# Fitting a helical minibinder to a cyclophilin-like domain

A proline on a surface loop, with two tryptophans and a tyrosine on nearby strands, marked the binding site on the target, a cyclophilin TM1367-like domain-containing protein from Halobacteria.

Target sequence: MSDLRVTVADRDLEAEWTDDAPETRAALEAALPVAGEATRWGDELYFDLELDAPLENAREAVPEGAIAYWPAGGKLCLFWGPTPASEDGEPRAAAPVTVVGRVTDTEPLDELDGEARVRLENDRQ

Starting binder: FRLIEFDGLSEEELEEAEAEYFALIKEGVPIHLKINAGIELSEEEKEIKDLVMRSFEALKAFKKRNQ

Predicted complex (target, then binder):
């Protein structure tokens, strides 16, 4: 059982909320479902999403599968591998972001080519 | 700056290629932020952006083949 369903193009992924971004989680959870045509930057996809949320425990280096929010740019981001900002192959944002969730198995994204539509929705029953 | 290639290099040459890559990335991350802010790029910045993306893909592919 997962907290979230993340659909990237034709791939469905399970994800879980983190505990260290409560305001961002509350804002995102209230807005679900959300979707957009995402832009690709390395092993990151991001799309425009306006949330009323501050930076919370923000960081540039993020865990594999991170779902993160960049308040200054109004972007919801999904990371699954290195980006051009990476220093040692780790998922890394170009600026500090709030990690709010994590995709539990990113393997289906390894072969993703280019940009894609991304959708997040509540998956708790 | 130029497209950075990683295949066929000695250990010393690979260290030099990685250093060159990180110098390129240092220039490229601010350009990415400009794009996200809607700021128009100069021709030089467009060239750097292209080199960043191509060199990143080359490094990623190299690491995958050699893990």
């Amino acid at each position: 059982m997962s907290d979230l369903r993340v659909t990237v193009a034709d791939r469905d992924l399970e994800a879980e909320w983190t505990d260290d971004a409560p305001e961002t989680r509350a804002a995102l959870e209230a807005a679900l479902p959300v979707a957009g045509e995402a832009t690709r930057w390395g092993d990151e996809l991001y799309f425009d999403l306006e949330l009323d949320a501050p930076l919370e425990n923000a960081r540039e280096a993020v865990p594999e599968g991170a779902i993160a929010y960049w308040p200054a740019g109004g972007k919801l981001c999904l990371f699954w591998g290195p980006t051009p900002a990476s220093e040692d192959g780790e998922p890394r944002a170009a600026a500090p972001v709030t990690v709010v969730g994590r995709v539990t198995d990113t393997e289906p994204l390894d072969e993703l080519d280019g940009e894609a539509r991304v959708r997040l929705e509540n998956d708790r029953q | 700056f130029r497209l950075i290639e990683f295949d066929g290099l000695s250990e010393e040459e690979l260290e030099e290629a990685e250093a060159e890559y990180f110098a390129l990335i240092k220039e490229g991350v601010p350009i990415h932020l400009k794009i996200n802010a809607g700021i128009e790029l100069s021709e030089e910045e467009k060239e750097i952006k292209d080199l960043v993306m191509r060199s990143f893909e080359a490094l990623k592919a190299f690491k995958k083949r050699n893990q």

The binder faced this site with two helices. Each step made one or more replacements in the parent sequence, meaning the best design up to that point. All structures and binding effects described here came from computation, not experiment.

## The aromatic strands and the proline loop

The predicted effect of N36Y on binding was negative. On binder helix 1, Asn36 had hydrogen-bonded to target Tyr46 and rested against Trp70. Tyrosine still touched both rings but bonded to target Glu44 instead, while its backbone bonded to Lys75. Binder Phe22 and Leu33 lost contacts, suggesting that the rigid ring displaced the helix. The parent sequence was kept.

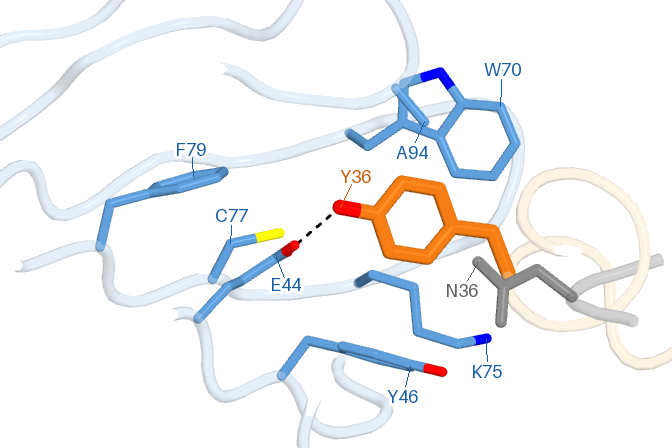
N36Y near target Glu44, Tyr46, Trp70 and Lys75, with the old side chain gray, the new one orange and target residues blue. These views use one predicted model apiece and draw its polar contacts as dashes; a bond that most other predictions lack is treated as absent in the text.

For binding to the target, F56H was computed to be strongly detrimental. On binder helix 2, Phe56 had covered target Gly42, Pro82, Thr83 and Pro84. With histidine, the binder could not be placed reliably, and the replacement was dropped. A smaller, more polar ring was probably a poorer partner for the prolines in this background.

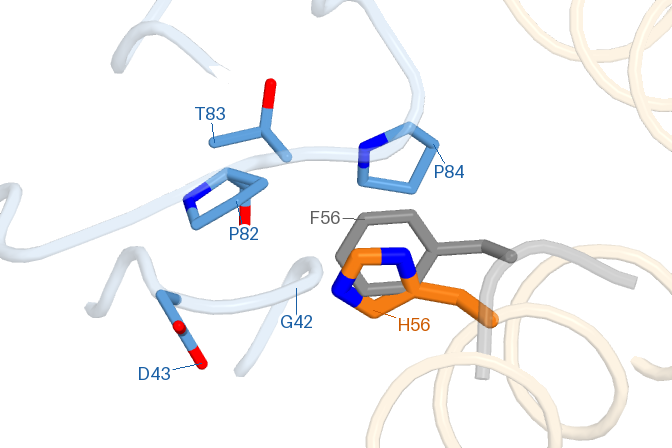
F56H beside target Gly42, Pro82, Thr83 and Pro84.

The variant with I25L and N36T was expected to bind about as well as the parent sequence, which stayed. Binder Leu25 met target Pro84 as isoleucine had. Binder Thr36 remained against target Tyr46 and Trp70, exchanging the hydrogen bond to Tyr46 for a backbone bond to Lys75, possibly an even trade.

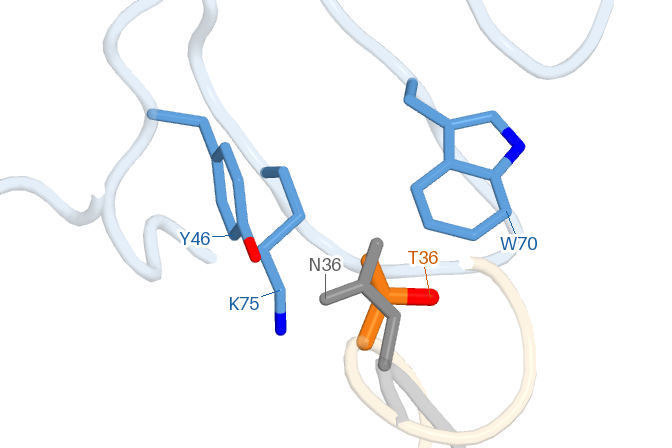
N36T beside target Tyr46, Trp70 and Lys75.

The modelled effect of F56Q was strongly negative, and it was discarded. No dependable bound arrangement emerged, but flexible, polar glutamine presumably could not supply the flat face that phenylalanine had laid against the target's prolines.

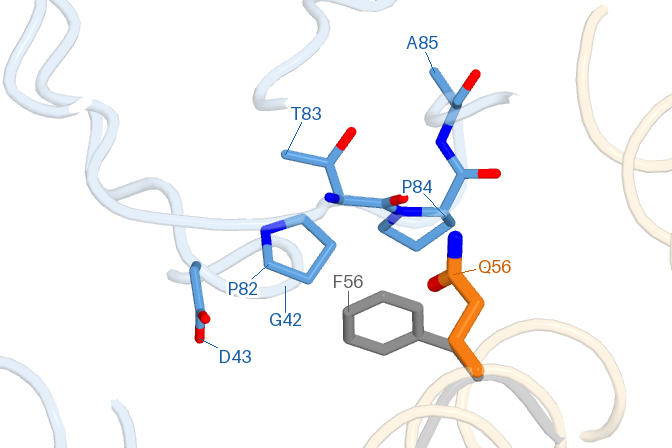
F56Q laid onto the parent's pose, near target Gly42, Pro82, Thr83 and Pro84.

Together, F22T and F56H were predicted to be highly detrimental. They removed the binder rings that had touched target Glu87 and the prolines, respectively, and left the binder's placement uncertain. Since F56H alone had fared similarly, the part played by F22T could not be judged. Neither was kept.

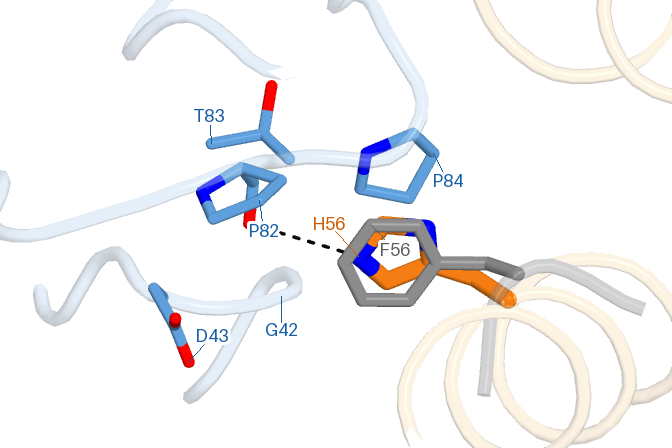
F56H with target Gly42, Asp43 and Pro82 through Pro84.

The N36M variant was computed to bind much more tightly than the parent sequence, and took its place. Methionine gave up asparagine's hydrogen bond to target Tyr46 but lay against Tyr46, Trp70 and Lys75, with a backbone hydrogen bond to that lysine. Tyrosine and threonine had also made this backbone bond, so the gain more likely came from a long, flexible, nonpolar side chain adapting to the aromatic surface.

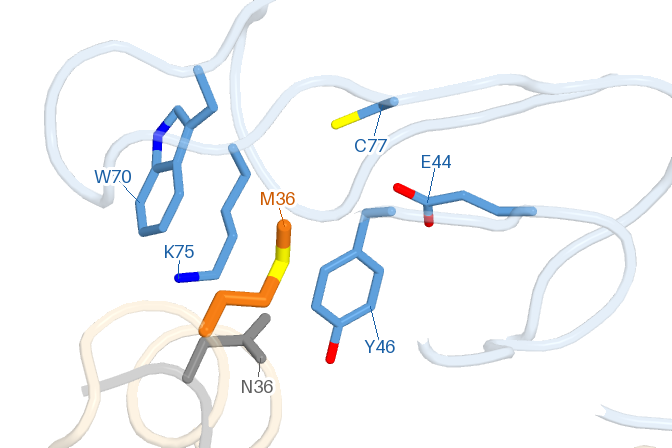
N36M among target Tyr46, Trp70 and Lys75.

## Around the target's tryptophans

The combined effect of Y21M and H32W on modelled binding was negative, so neither was retained. Binder His32 had touched target Trp41 and Tyr46, hydrogen-bonding to the former. Tryptophan still leaned on Trp41 but bonded to Tyr46 instead. Binder Met21 lost tyrosine's faint contact with target Pro84. Elsewhere, binder Lys26 and Val29 gained contacts while Val52 left that proline. The larger ring may have shifted the fit, though neither replacement was tested alone.

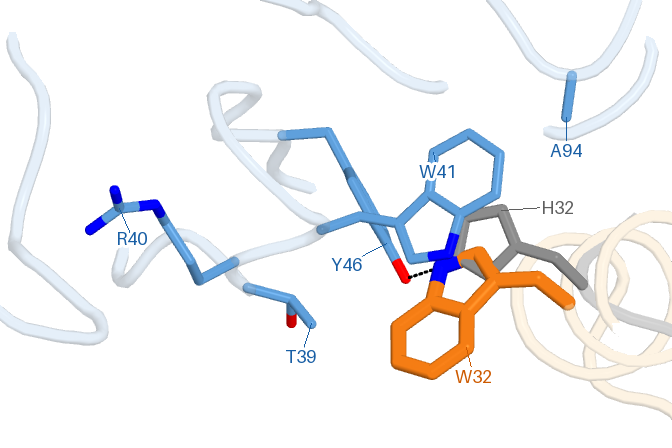
H32W beside target Trp41, Tyr46 and Ala94.

For predicted binding, F22P with A37L was detrimental, and the parent sequence stood. Binder Ala37 had only grazed target Trp70, whereas leucine settled against it and Ala72. However, binder Pro22 lost phenylalanine's light touch on target Ser86 and Glu87, and binder Met53 came away from Pro84. Proline lacks the backbone hydrogen that helical bonding needs, making it the likelier cause.

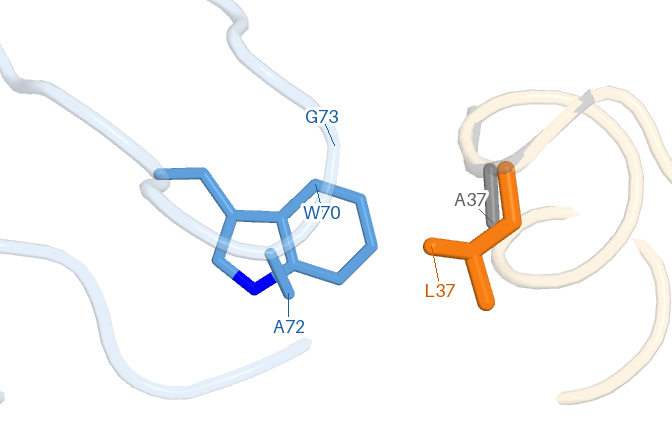
A37L near target Trp70, Ala72 and Gly73.

The V52W variant and the parent sequence were expected to bind about equally. Binder Val52 had touched target Pro84; tryptophan also reached Trp41 and hydrogen-bonded to the proline's backbone, as did binder Tyr21. Meanwhile, binder Ile25 slid from target Pro84 to Ala85, and binder Val29 and Leu33 lost contacts. Gains and losses apparently cancelled, and valine stayed.

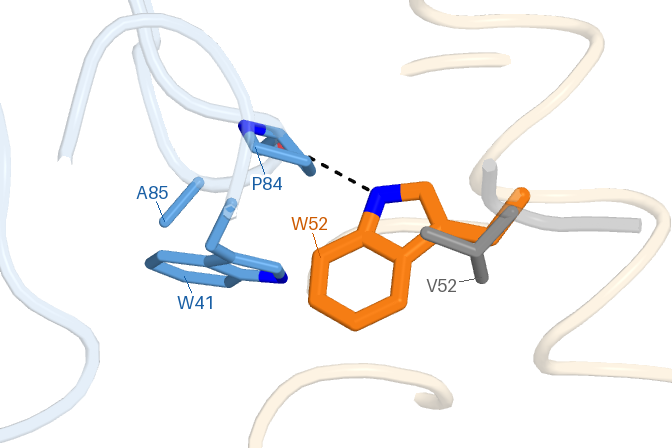
V52W beside target Trp41, Pro84 and Ala85.

## Along both binder helices

The computed effect of Y21W with F56H was neutral, and the pair was not adopted. Binder Trp21 pressed on target Pro84, which tyrosine had merely brushed. Binder His56 lost target Gly42 but stayed against Pro82, Thr83 and Pro84, bonding to the Thr83 backbone, while binder Met53 left Pro84. Histidine was therefore tolerable here, perhaps because Met36, Trp21 or both steadied the complex.

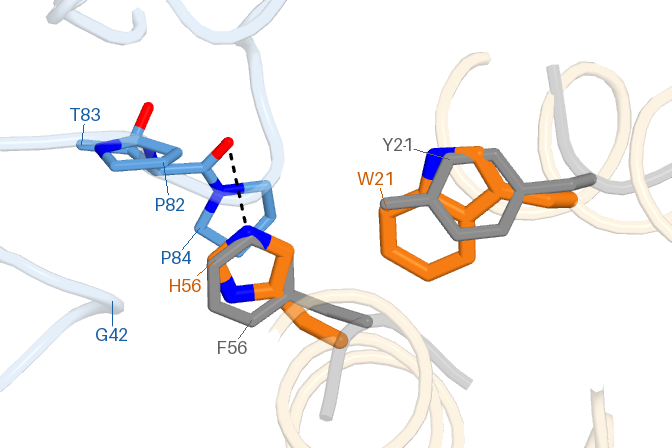
F56H and Y21W with target Gly42, Pro82, Thr83 and Pro84.

M36V with A61K was detrimental to modelled binding and was set aside. Binder Val36 still touched target Tyr46, Trp70 and Lys75 but lost the backbone hydrogen bond. Binder position 61 made no lasting contact with either side chain. Suspicion thus fell on valine, which is shorter than methionine and less suited to a helix, although this step did not isolate it.

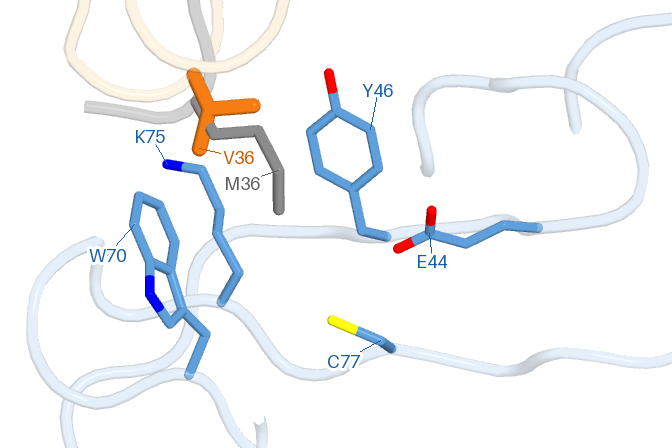
M36V among target Tyr46, Trp70 and Lys75.

The variant with F22L and I25W was predicted to bind far more weakly than the parent sequence, which remained. Binder Phe22 had skimmed target Ser86 and Glu87, and binder Ile25 had sat against Pro84. Tryptophan may have crowded this loop, but without a trustworthy model of the complex, contacts could not settle the cause.

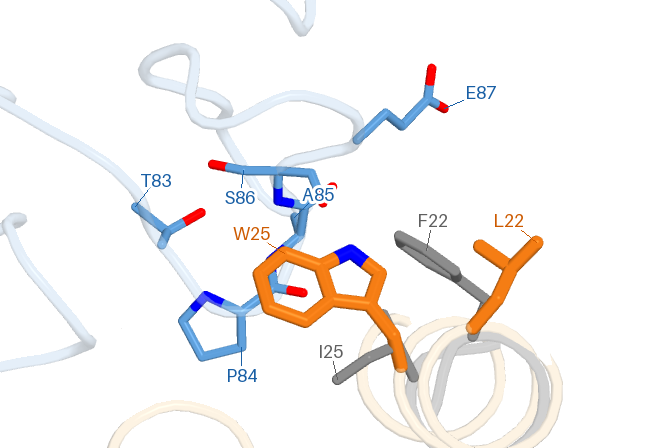
I25W and F22L laid onto the parent's pose, along target Thr83 through Glu87.

The effect of I25L with K60H on computed binding was strongly negative, and both were dropped. Binder Leu25 kept the contact with target Pro84. Binder Lys60 had formed a salt bridge with target Asp43, despite lying near the positive Arg40; the shorter, mostly uncharged histidine rested on Pro82 instead. Because I25L had been tolerated in an earlier pair, the lost salt bridge was the more plausible explanation.

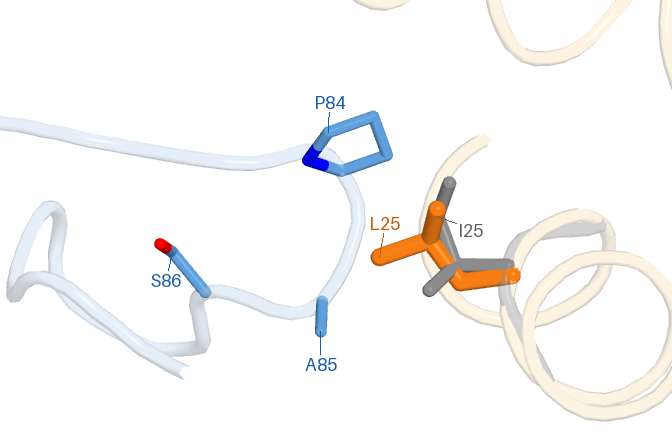
I25L near target Pro84, Ala85 and Ser86.

## The binder's amino terminus and first helix

For binding to the target, R2K was predicted to be neutral. Neither arginine nor lysine in this binder loop held a stable target contact, and the charge was unchanged. Arginine was kept.

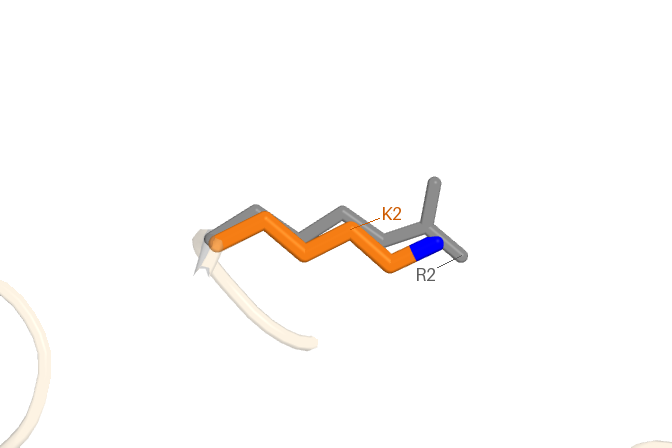
R2K, with no target residue near enough to draw.

The variant with I25A and A37L was modelled to bind more tightly, and became the parent sequence. Binder Leu37 turned alanine's glancing contact with target Trp70 into fuller packing. Binder Ala25 largely withdrew from target Pro84, and binder His32 lost its hydrogen bond to Trp41. Better coverage of Trp70, extra room at the loop or alanine's preference for helices could each have helped, so the credit belonged to the pair.

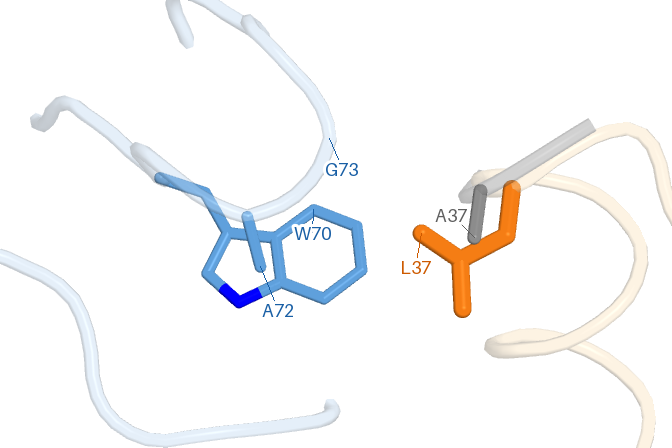
A37L beside target Trp70, Ala72 and Gly73.

On this parent sequence, the expected effect of R2K was neutral, and arginine stayed. Binder position 2 remained clear of the target. The hydrogen bond from binder His32 to target Trp41 reappeared without evident benefit, suggesting that it mattered little.

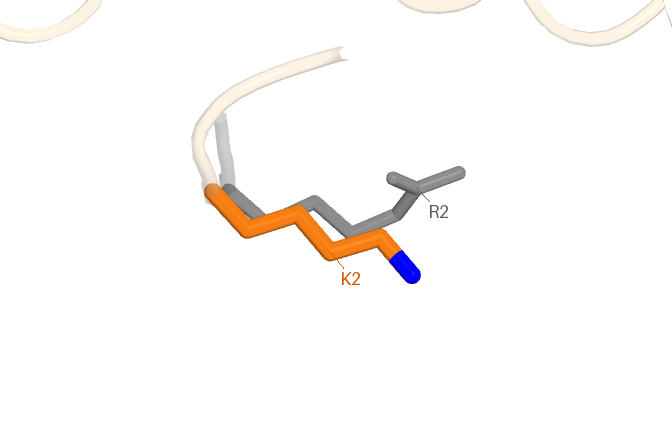
R2K in the binder, with no target residue within drawing range.

## What the site asked of a binder

The best design carried I25A, N36M and A37L. It had a confidently modelled interface and was predicted to bind far better than the start.

Final binder: FRLIEFDGLSEEELEEAEAEYFALAKEGVPIHLKIMLGIELSEEEKEIKDLVMRSFEALKAFKKRNQ

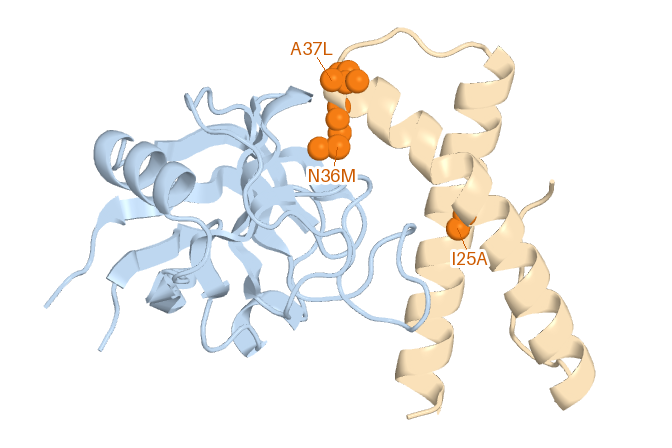
The whole final complex, with the target pale blue, the binder pale orange and side chains differing from the start as orange spheres.

On helix 1, the predictions favored flexible, nonpolar methionine at binder position 36 against target Tyr46, Trp70 and Lys75, along with leucine at 37 paired with a small alanine at 25. Binder His32 lay against target Trp41 and Tyr46, while binder Val29 and Leu33, never varied, supplied further nonpolar packing.

On helix 2, they favored phenylalanine at binder position 56 over the target's proline loop and, by inference, positively charged lysine at 60 facing target Asp43. Binder Val52 and Met53 covered target Pro84, and binder Lys64 formed an untested salt bridge with target Glu111.

The predictions argued against tyrosine at binder position 36 and polar replacements at 56, though histidine there was tolerated alongside Trp21 and Met36. Less certainly, since they came in pairs, they disfavored proline at 22, tryptophan at 25 or 32, valine at 36 and histidine at 60.